Q: The target is the bacterial ribonuclease P protein component: MSFKFPKSERLKSRKTIETLFSEGKSFKKYPLRMLYVVPENADITQVAFAVPKRKFKLAVTRNRIKRQIREAYRIQKQEVLTNNGKKFALLFLYIGSDMPNYNTLEKSVKTLLKNLQDENN

The starting antibody Fv, with heavy (HC) and light (LC) chains each numbered sequentially, is: VH: QVQLVQSGAEVKKPGASVKVSCKAFGYDFLLNVLHWVRQAPGQGLEWVGWIVPLFGLTNYAQKFQGRVTMTRDTSISTAYMELSRLRSDDTAVYYCARGHNNLGYLDIWGQGTMVTVSS VL: DIQMTQSPSSVSASVGDRVTIACRASESIENRLNWYQQRPGKAPQLLIYAASNLASGVPSRFSGSGSGTDFTLTINSLQPEDFATYYCQQYKSEPKTFGGGTKLEIK

A model of the two together, with the target as the first chain:
């Protein structure tokens, strides 16, 4: 079981991101919203993380929040996303107003990934 | 309380450009796709495109590629649609509408902006 | 592009009648179809999403059905306020095309 987050798991495709917003489904667990889609030609699950500029003006602050969300995903992805072999494109959006508490992010990511698994079995 | 308020009617000559604004109230502007739809007088609805305000990511119908630009100002929760090189058949009411991420429906519509292109 | 064909283009009916409006997609769109009502001089309003789900505040006399390529909007016991034009819209793929509309006139 690997807890790494390699570059291949990073969602960068403009077309896939467009599909997330045009066709994707979402779940919400404050302070996160997760959008997802099942891409046509997915070899692996890919994920992106976003923190809006409006509430967090400094790039260092946004990058710190992104790293915390990514860490919470990285340590939990193997336990939740291994059933039936489906591969996803995921986008985690930070919707909180303040700097997050890591334990809160970890719980939110867990809930969102469980919802994803339950909806797609 | 949830609403989209558009800028007022415009009269333009062929070859000019028009920029229509759409201000969002009462919901999270960044988290919802915003669509633009037009309706020529006596005609049906025609999808122009959408913008994702969070990223500024856009998708335009092929018919409008090269002439339409969709932008937003997230600080004032306002989206814009600019249509250039106007022709008489661009005369229409232009609507903005909020899209639902996973169900694709347009649940909140602006009041519409009449754009008239005449010599 | 997915083409959406509505029929009839117009219909006249009396208060109390049952009216059906058809919408056909040029290829399967699963259940990814919405219905909108547009009263004269007004912006469109959502009636039905995902083929069969009533939007909030929409009277129960409206219903939607269908999947794949063939869809129906039904109005039971037509009321005077139902005088409007009705549009279907697919949201399976870009562009998010609309049907040509069906104008409902009350006799």
């Amino acid at each position: 079981m690997s807890f790494k987050f390699p570059k291949s798991e990073r969602l960068k495709s403009r077309k896939t991101i467009e599909t997330l917003f045009s066709e994707g489904k979402s779940f919400k667990k404050y302070p996160l919203r997760m959008l997802y889609v099942v891409p046509e030609n997915a070899d692996i699950t890919q994920v992106a993380f976003a923190v809006p500029k409006r509430k967090f003006k400094l790039a260092v602050t946004r990058n710190r929040i992104k790293r915390q969300i990514r860490e919470a995903y990285r340590i939990q992805k193997q336990e939740v996303l291994t059933n039936n072999g489906k591969k996803f494109a995921l986008l985690f959006l930070y919707i909180g107003s303040d700097m997050p508490n890591y334990n809160t992010l970890e719980k939110s990511v867990k809930t969102l990934l469980k919802n994803l698994q339950d909806e797609n079995n | 309380q949830v609403q989209l308020v558009q800028s007022g009617a415009e009269v333009k000559k062929p070859g000019a450009s028009v920029k229509v604004s759409c201000k969002a109230f009462g919901y999270d502007f960044l988290l919802n796709v915003l669509h633009w739809v037009r309706q020529a007088p006596g005609q049906g609805l025609e999808w122009v495109g959408w913008i994702v305000p969070l990223f500024g990511l856009t998708n335009y119908a092929q018919k409008f590629q090269g002439r339409v630009t969709m932008t937003r100002d997230t600080s004032i929760s306002t989206a814009y649609m600019e249509l250039s090189r106007l022709r008489s058949d661009d005369t229409a009411v232009y609507y903005c509408a909020r899209g639902h991420n996973n169900l694709g429906y347009l649940d909140i519509w602006g009041q519409g902006t009449m754009v008239t292109v005449s010599s | 592009d997915i083409q959406m064909t509505q029929s009839p283009s117009s219909v006249s009916a009396s208060v109390g009648d049952r009216v059906t409006i058809a919408c056909r997609a040029s290829e399967s769109i699963e259940n990814r179809l919405n219905w909108y009502q547009q009263r004269p001089g007004k912006a469109p309003q959502l009636l039905i999403y995902a083929a069969s789900n009533l939007a909030s505040g929409v009277p129960s006399r409206f219903s939607g059905s269908g999947s794949g390529t063939d869809f129906t909007l039904t109005i039971n016991s037509l009321q005077p306020e139902d005088f409007a034009t009705y549009y279907c819209q697919q949201y399976k793929s870009e562009p998010k095309t609309f049907g040509g509309g069906t104008k409902l006139e009350i006799k």

A: Nothing here comes from an assay; all structures and effects on binding are computed predictions.

Q: HC V52 rests against target F21. How does V52L look for binding?

A: Poor; predicted binding deteriorates. The mutant has no reliable pose. Leucine is also hydrophobic but branches farther from the backbone, so shape may be the problem.

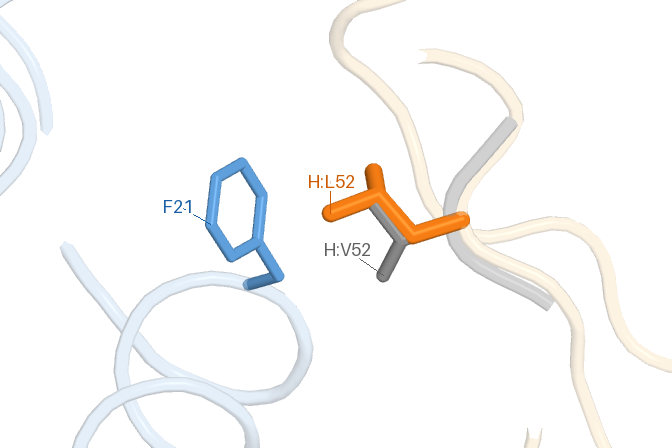
HC V52L beside target F21, with the old side chain gray, the new one orange and target residues blue. Here and below, any dashes link polar atoms that lie close in one sampled model; a bond that most other predictions lack is treated as absent in the text.

Q: HC L30 touches target P52. How would L30I change the interaction?

A: It likely wouldn't change it. Isoleucine still meets P52, apparently doing the same job, though HC L54 loses target L93. The starting design remains the reference.

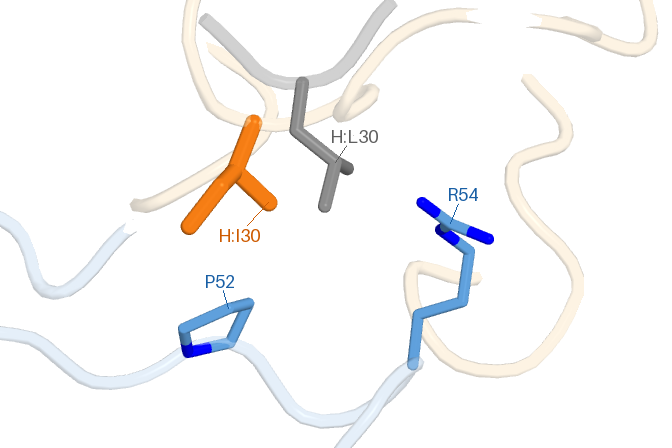
HC L30I with target P52 and R54.

Q: HC F55 contacts target F21, A50 and L91, HC N59 hydrogen-bonds to target E18, and HC N102 touches target K25. Could F55H, N59D and N102T together give a tighter hold?

A: No, the predicted hold is looser, and the pose is uncertain. Histidine may be too polar for that patch, or aspartate may repel E18, but the effects can't be separated.

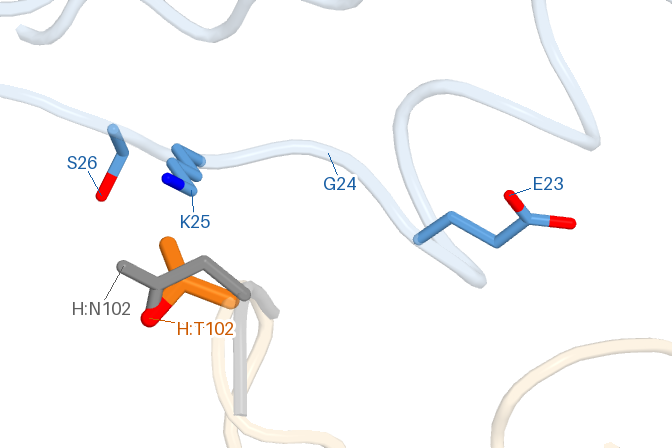
HC N102T, overlaid on the reference pose, with target E23, G24, K25 and S26.

Q: HC L31 lies against target L93 and I95, HC L54 meets target A50, P52 and L93, and LC K92 has no lasting contact. Is combining HC L31I and L54V with LC K92F an improvement or a regression?

A: A predicted regression, with no dependable pose. Reshaping both leucines might disturb their hydrophobic packing, though no substitution is isolated.

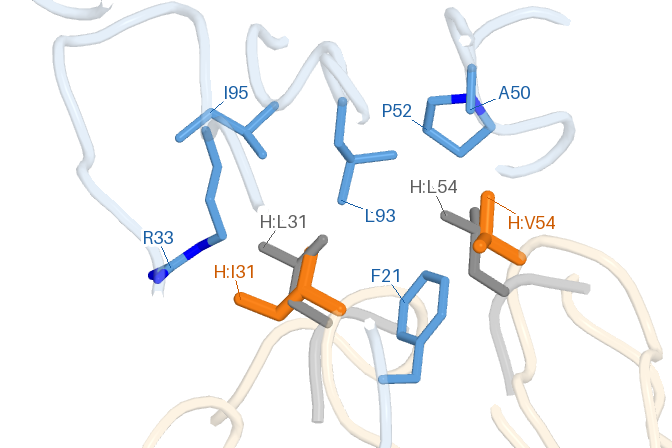
HC L54V and L31I with target F21, R33, A50, P52, L93 and I95.

Q: HC T58 makes a backbone hydrogen bond to target R14, HC N101 grazes target F21 through G24 and L35, and LC K96 brushes target S22. How do T58Q, N101S and K96S look together?

A: Poor; modelled binding deteriorates. The mutant can't be placed reliably, so contacts offer no explanation.

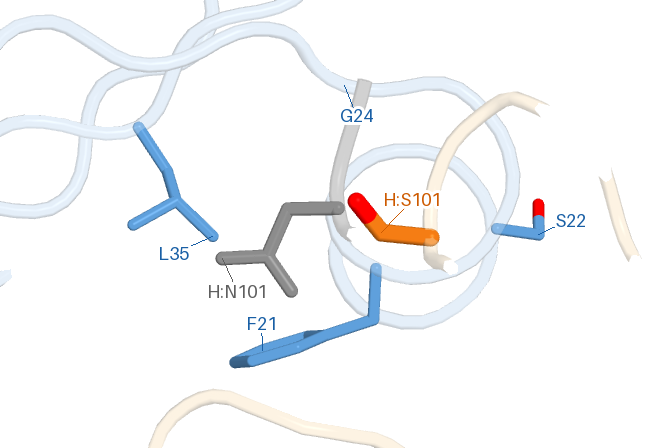
HC N101S with target F21, S22, G24 and L35.

Q: HC V52 meets target F21, HC L57 lies along target R14 and I17, and LC R32 forms a salt bridge with target E23. How would combining V52S, L57Y and R32Y change the interaction?

A: It is predicted to weaken it. The pose is unresolved, but losing the bridging charge or the hydrophobic contact with F21 could contribute.

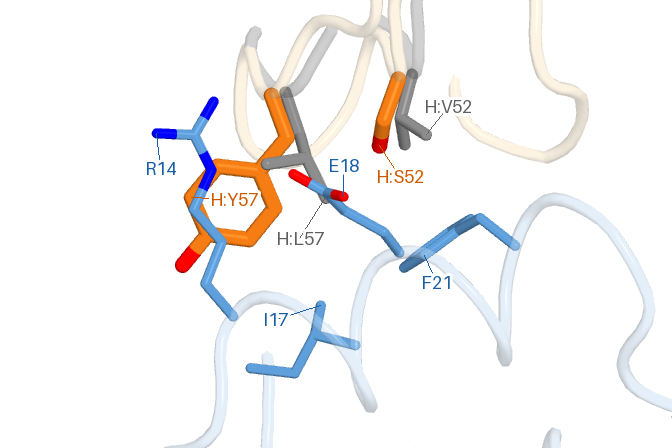
HC L57Y and V52S with target R14, I17, E18 and F21.

Q: Could HC F55L alone, replacing the ring against target F21, A50 and L91, tighten the hold?

A: No, a looser hold is expected. No clear pose emerges; leucine may be unable to fill the space the broad ring covers.

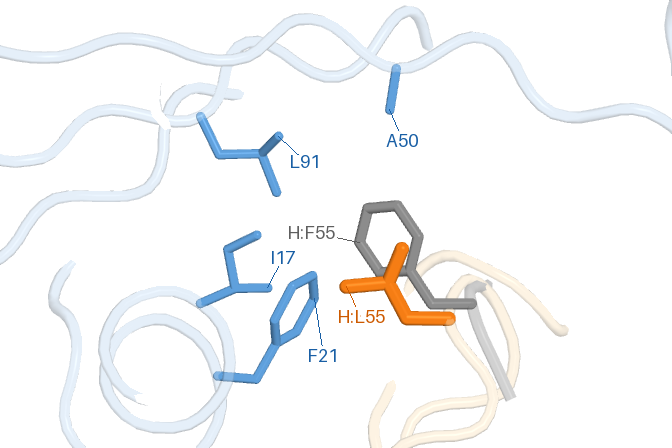
HC F55L with target I17, F21, A50 and L91.

Q: Is HC V52I, at the valine touching target F21, an improvement or a regression?

A: A large predicted improvement, and it becomes the reference. I52 still touches F21. HC D28 gains a salt bridge with target R33, HC S75 meets target K53, and HC L54 trades target L93 for L91, which HC F55 loses. Unlike leucine, isoleucine adds a carbon while keeping valine's branch near the backbone, which may seat the loop better.

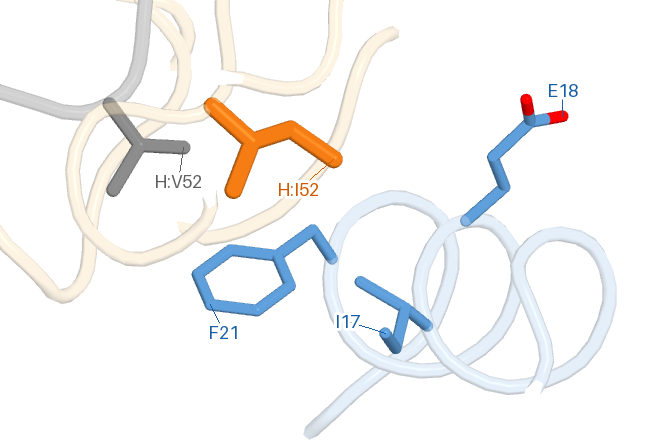
HC V52I with target I17, E18 and F21.

Q: With HC I52 now against target F21, how does I52R look?

A: Very poor; predicted binding deteriorates sharply, leaving no trustworthy pose. A long, charged side chain probably suits this hydrophobic spot badly.

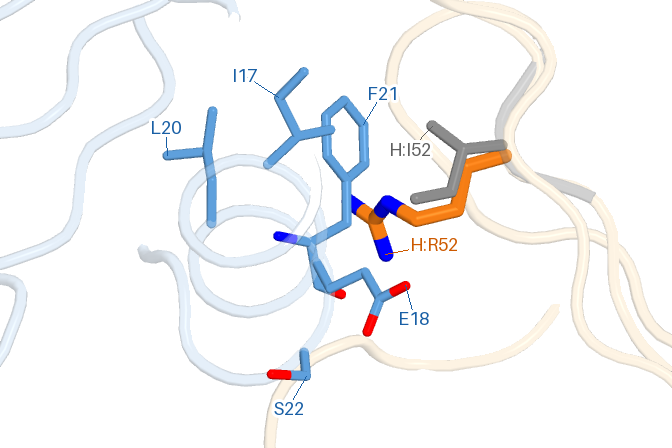
HC I52R, overlaid on the reference pose, with target I17, E18, L20, F21 and S22.

Q: HC H100 has no persistent target contact. How would H100K change the interaction?

A: It is predicted to strengthen it, and the reference takes on K100. Lysine makes no stable contact either, so contacts don't explain the gain.

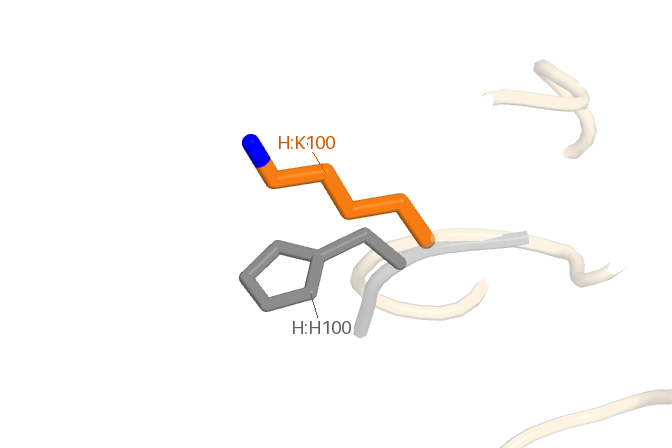
HC H100K, with no target residue close enough to draw.

Q: HC N101 only skims target F21, S22 and G24. Could N101F give a tighter hold?

A: No, the modelled hold stays similar, so the reference keeps N101. The ring does pack against target F21, G24, K25 and L35. HC N102 gains a backbone hydrogen bond with target F21 and contact with E23, while HC L31 trades target L91 for L35 and HC D28 loses target L93. Gains and losses may cancel.

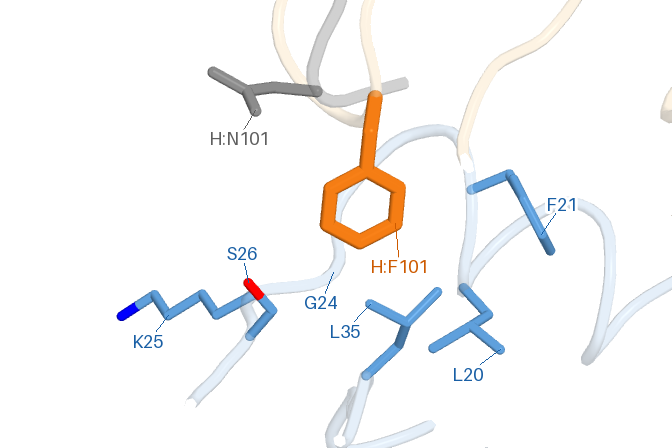
HC N101F with target L20, F21, G24, K25, S26 and L35.

Q: Is HC I52Y, at the contact with target F21, an improvement or a regression?

A: A large predicted regression, without a settled pose. Tyrosine is probably too bulky here.

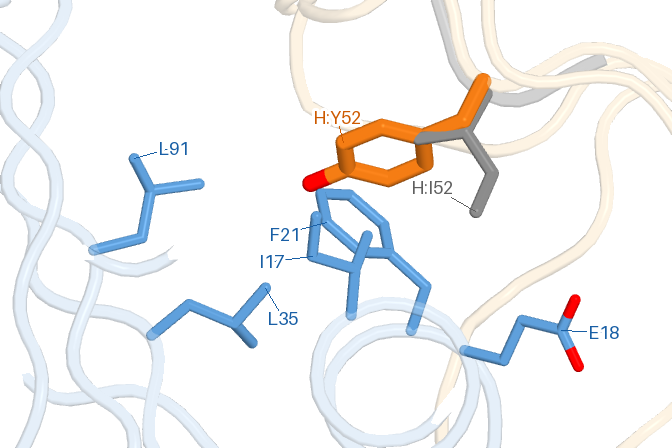
HC I52Y, overlaid on the reference pose, with target I17, E18, F21, L35 and L91.

Q: HC L31 now contacts target R33, L91 and L93, HC L57 meets target R14 and I17, and HC N102 grazes target F21, S22 and E23. How do L31D, L57F and N102G look together?

A: Very poor; computed binding falls steeply. D31 keeps R33 and L93 and forms a salt bridge with R33, F57 keeps both partners, and G102 bonds backbone to backbone with target G24. HC L30 takes over target L93 from HC D28, and HC S77 hydrogen-bonds to target R54. Placing a charge beside leucines may outweigh the new bonds, though any of the substitutions could be responsible.

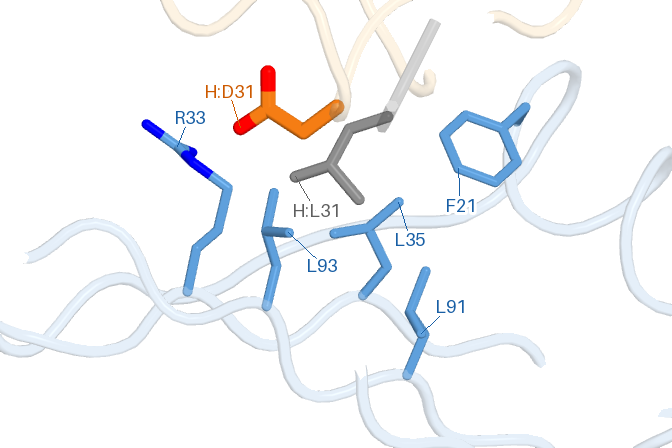
HC L31D with target F21, R33, L35, L91 and L93.

Q: How would HC I52W, again at the contact with target F21, change the interaction?

A: It is expected to weaken it greatly. There is no convincing pose, and tryptophan likely overfills the space.

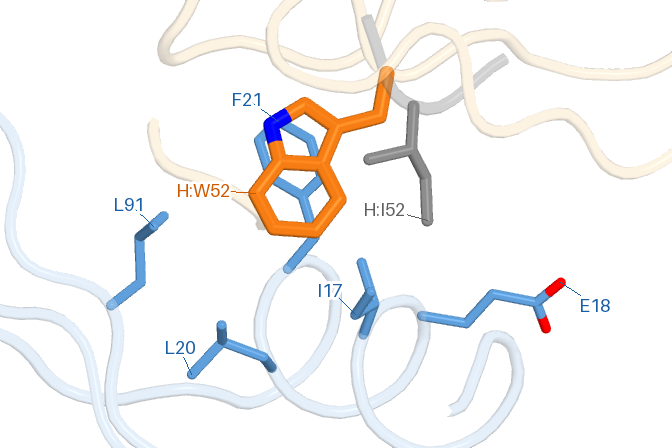
HC I52W with target I17, E18, L20, F21 and L91.

Q: HC N101 and N102 lightly touch the target's F21 to G24 stretch, and HC G104 has no regular partner. Could N101F, N102G and G104Q together tighten the hold?

A: Yes, the predicted hold is tighter, making this the reference. F101 covers target L20, F21, G24, K25 and L35, G102 hydrogen-bonds backbone to backbone with F21, and Q104 meets target S22. HC L54 gains target F21, HC F55 regains target L91, and HC L31 trades L91 for L35. HC D28 loses target L93 and its bridge to target R33. Since N101F alone is neutral, the gain presumably needs one or both companions.

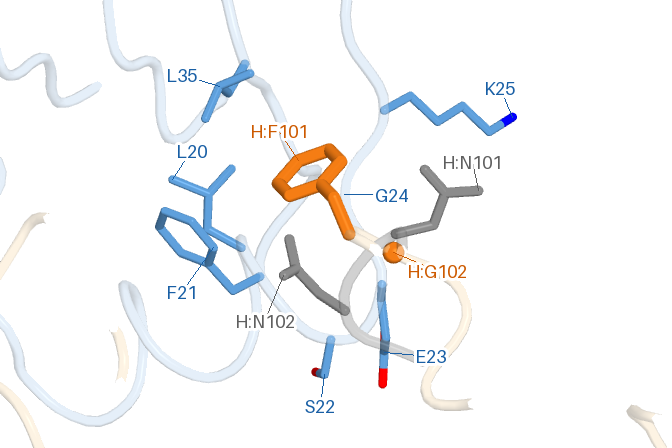
HC N101F and N102G with target L20 through K25 and L35.

Q: HC F101 now spans target L20, F21, G24, K25 and L35. Is F101Q an improvement or a regression?

A: A predicted regression. Glutamine hydrogen-bonds to the backbone of L20 and G24 and still touches F21 and L35, but HC V33 loses target F21 and HC S75 loses target K53. In this loop, polar bonds seem not to replace the ring's packing.

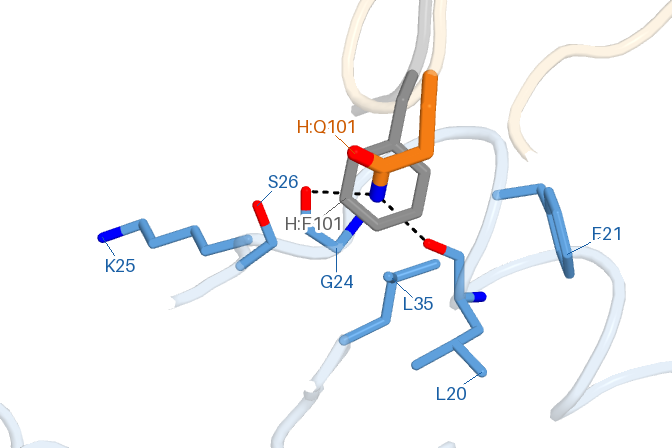
HC F101Q with target L20, F21, G24, K25, S26 and L35.

Q: Which design is best overall?

A: The one carrying HC V52I, H100K, N101F, N102G and G104Q, with a confidently modelled interface and far better predicted binding than the start: VH: QVQLVQSGAEVKKPGASVKVSCKAFGYDFLLNVLHWVRQAPGQGLEWVGWIIPLFGLTNYAQKFQGRVTMTRDTSISTAYMELSRLRSDDTAVYYCARGKFGLQYLDIWGQGTMVTVSS VL: DIQMTQSPSSVSASVGDRVTIACRASESIENRLNWYQQRPGKAPQLLIYAASNLASGVPSRFSGSGSGTDFTLTINSLQPEDFATYYCQQYKSEPKTFGGGTKLEIK

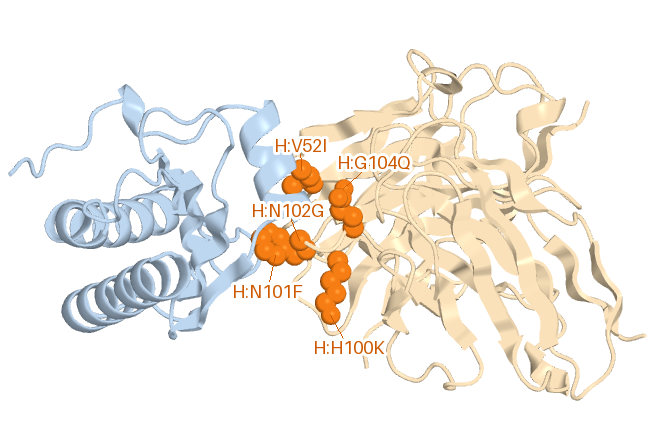
The final complex, with the target pale blue, the binder pale orange and side chains differing from the start as orange spheres.

Q: What does this target want from a binder?

A: The predictions favor hydrophobic packing around target F21, supplied by HC V33, I52, L54, F55 and F101. HC 52 does best with isoleucine, and HC 55 prefers phenylalanine to leucine. HC F101 is favored alongside G102 and Q104, and HC K100 helps for unclear reasons. At the edges, HC L31 meets target R33 and L35, HC W50 meets target E18, and HC L57 and T58 engage target R14.

The predictions argue against leucine, arginine or large rings at HC 52, and against trading the HC 101 ring for glutamine. Extra hydrogen bonds or salt bridges alone don't ensure better predicted binding.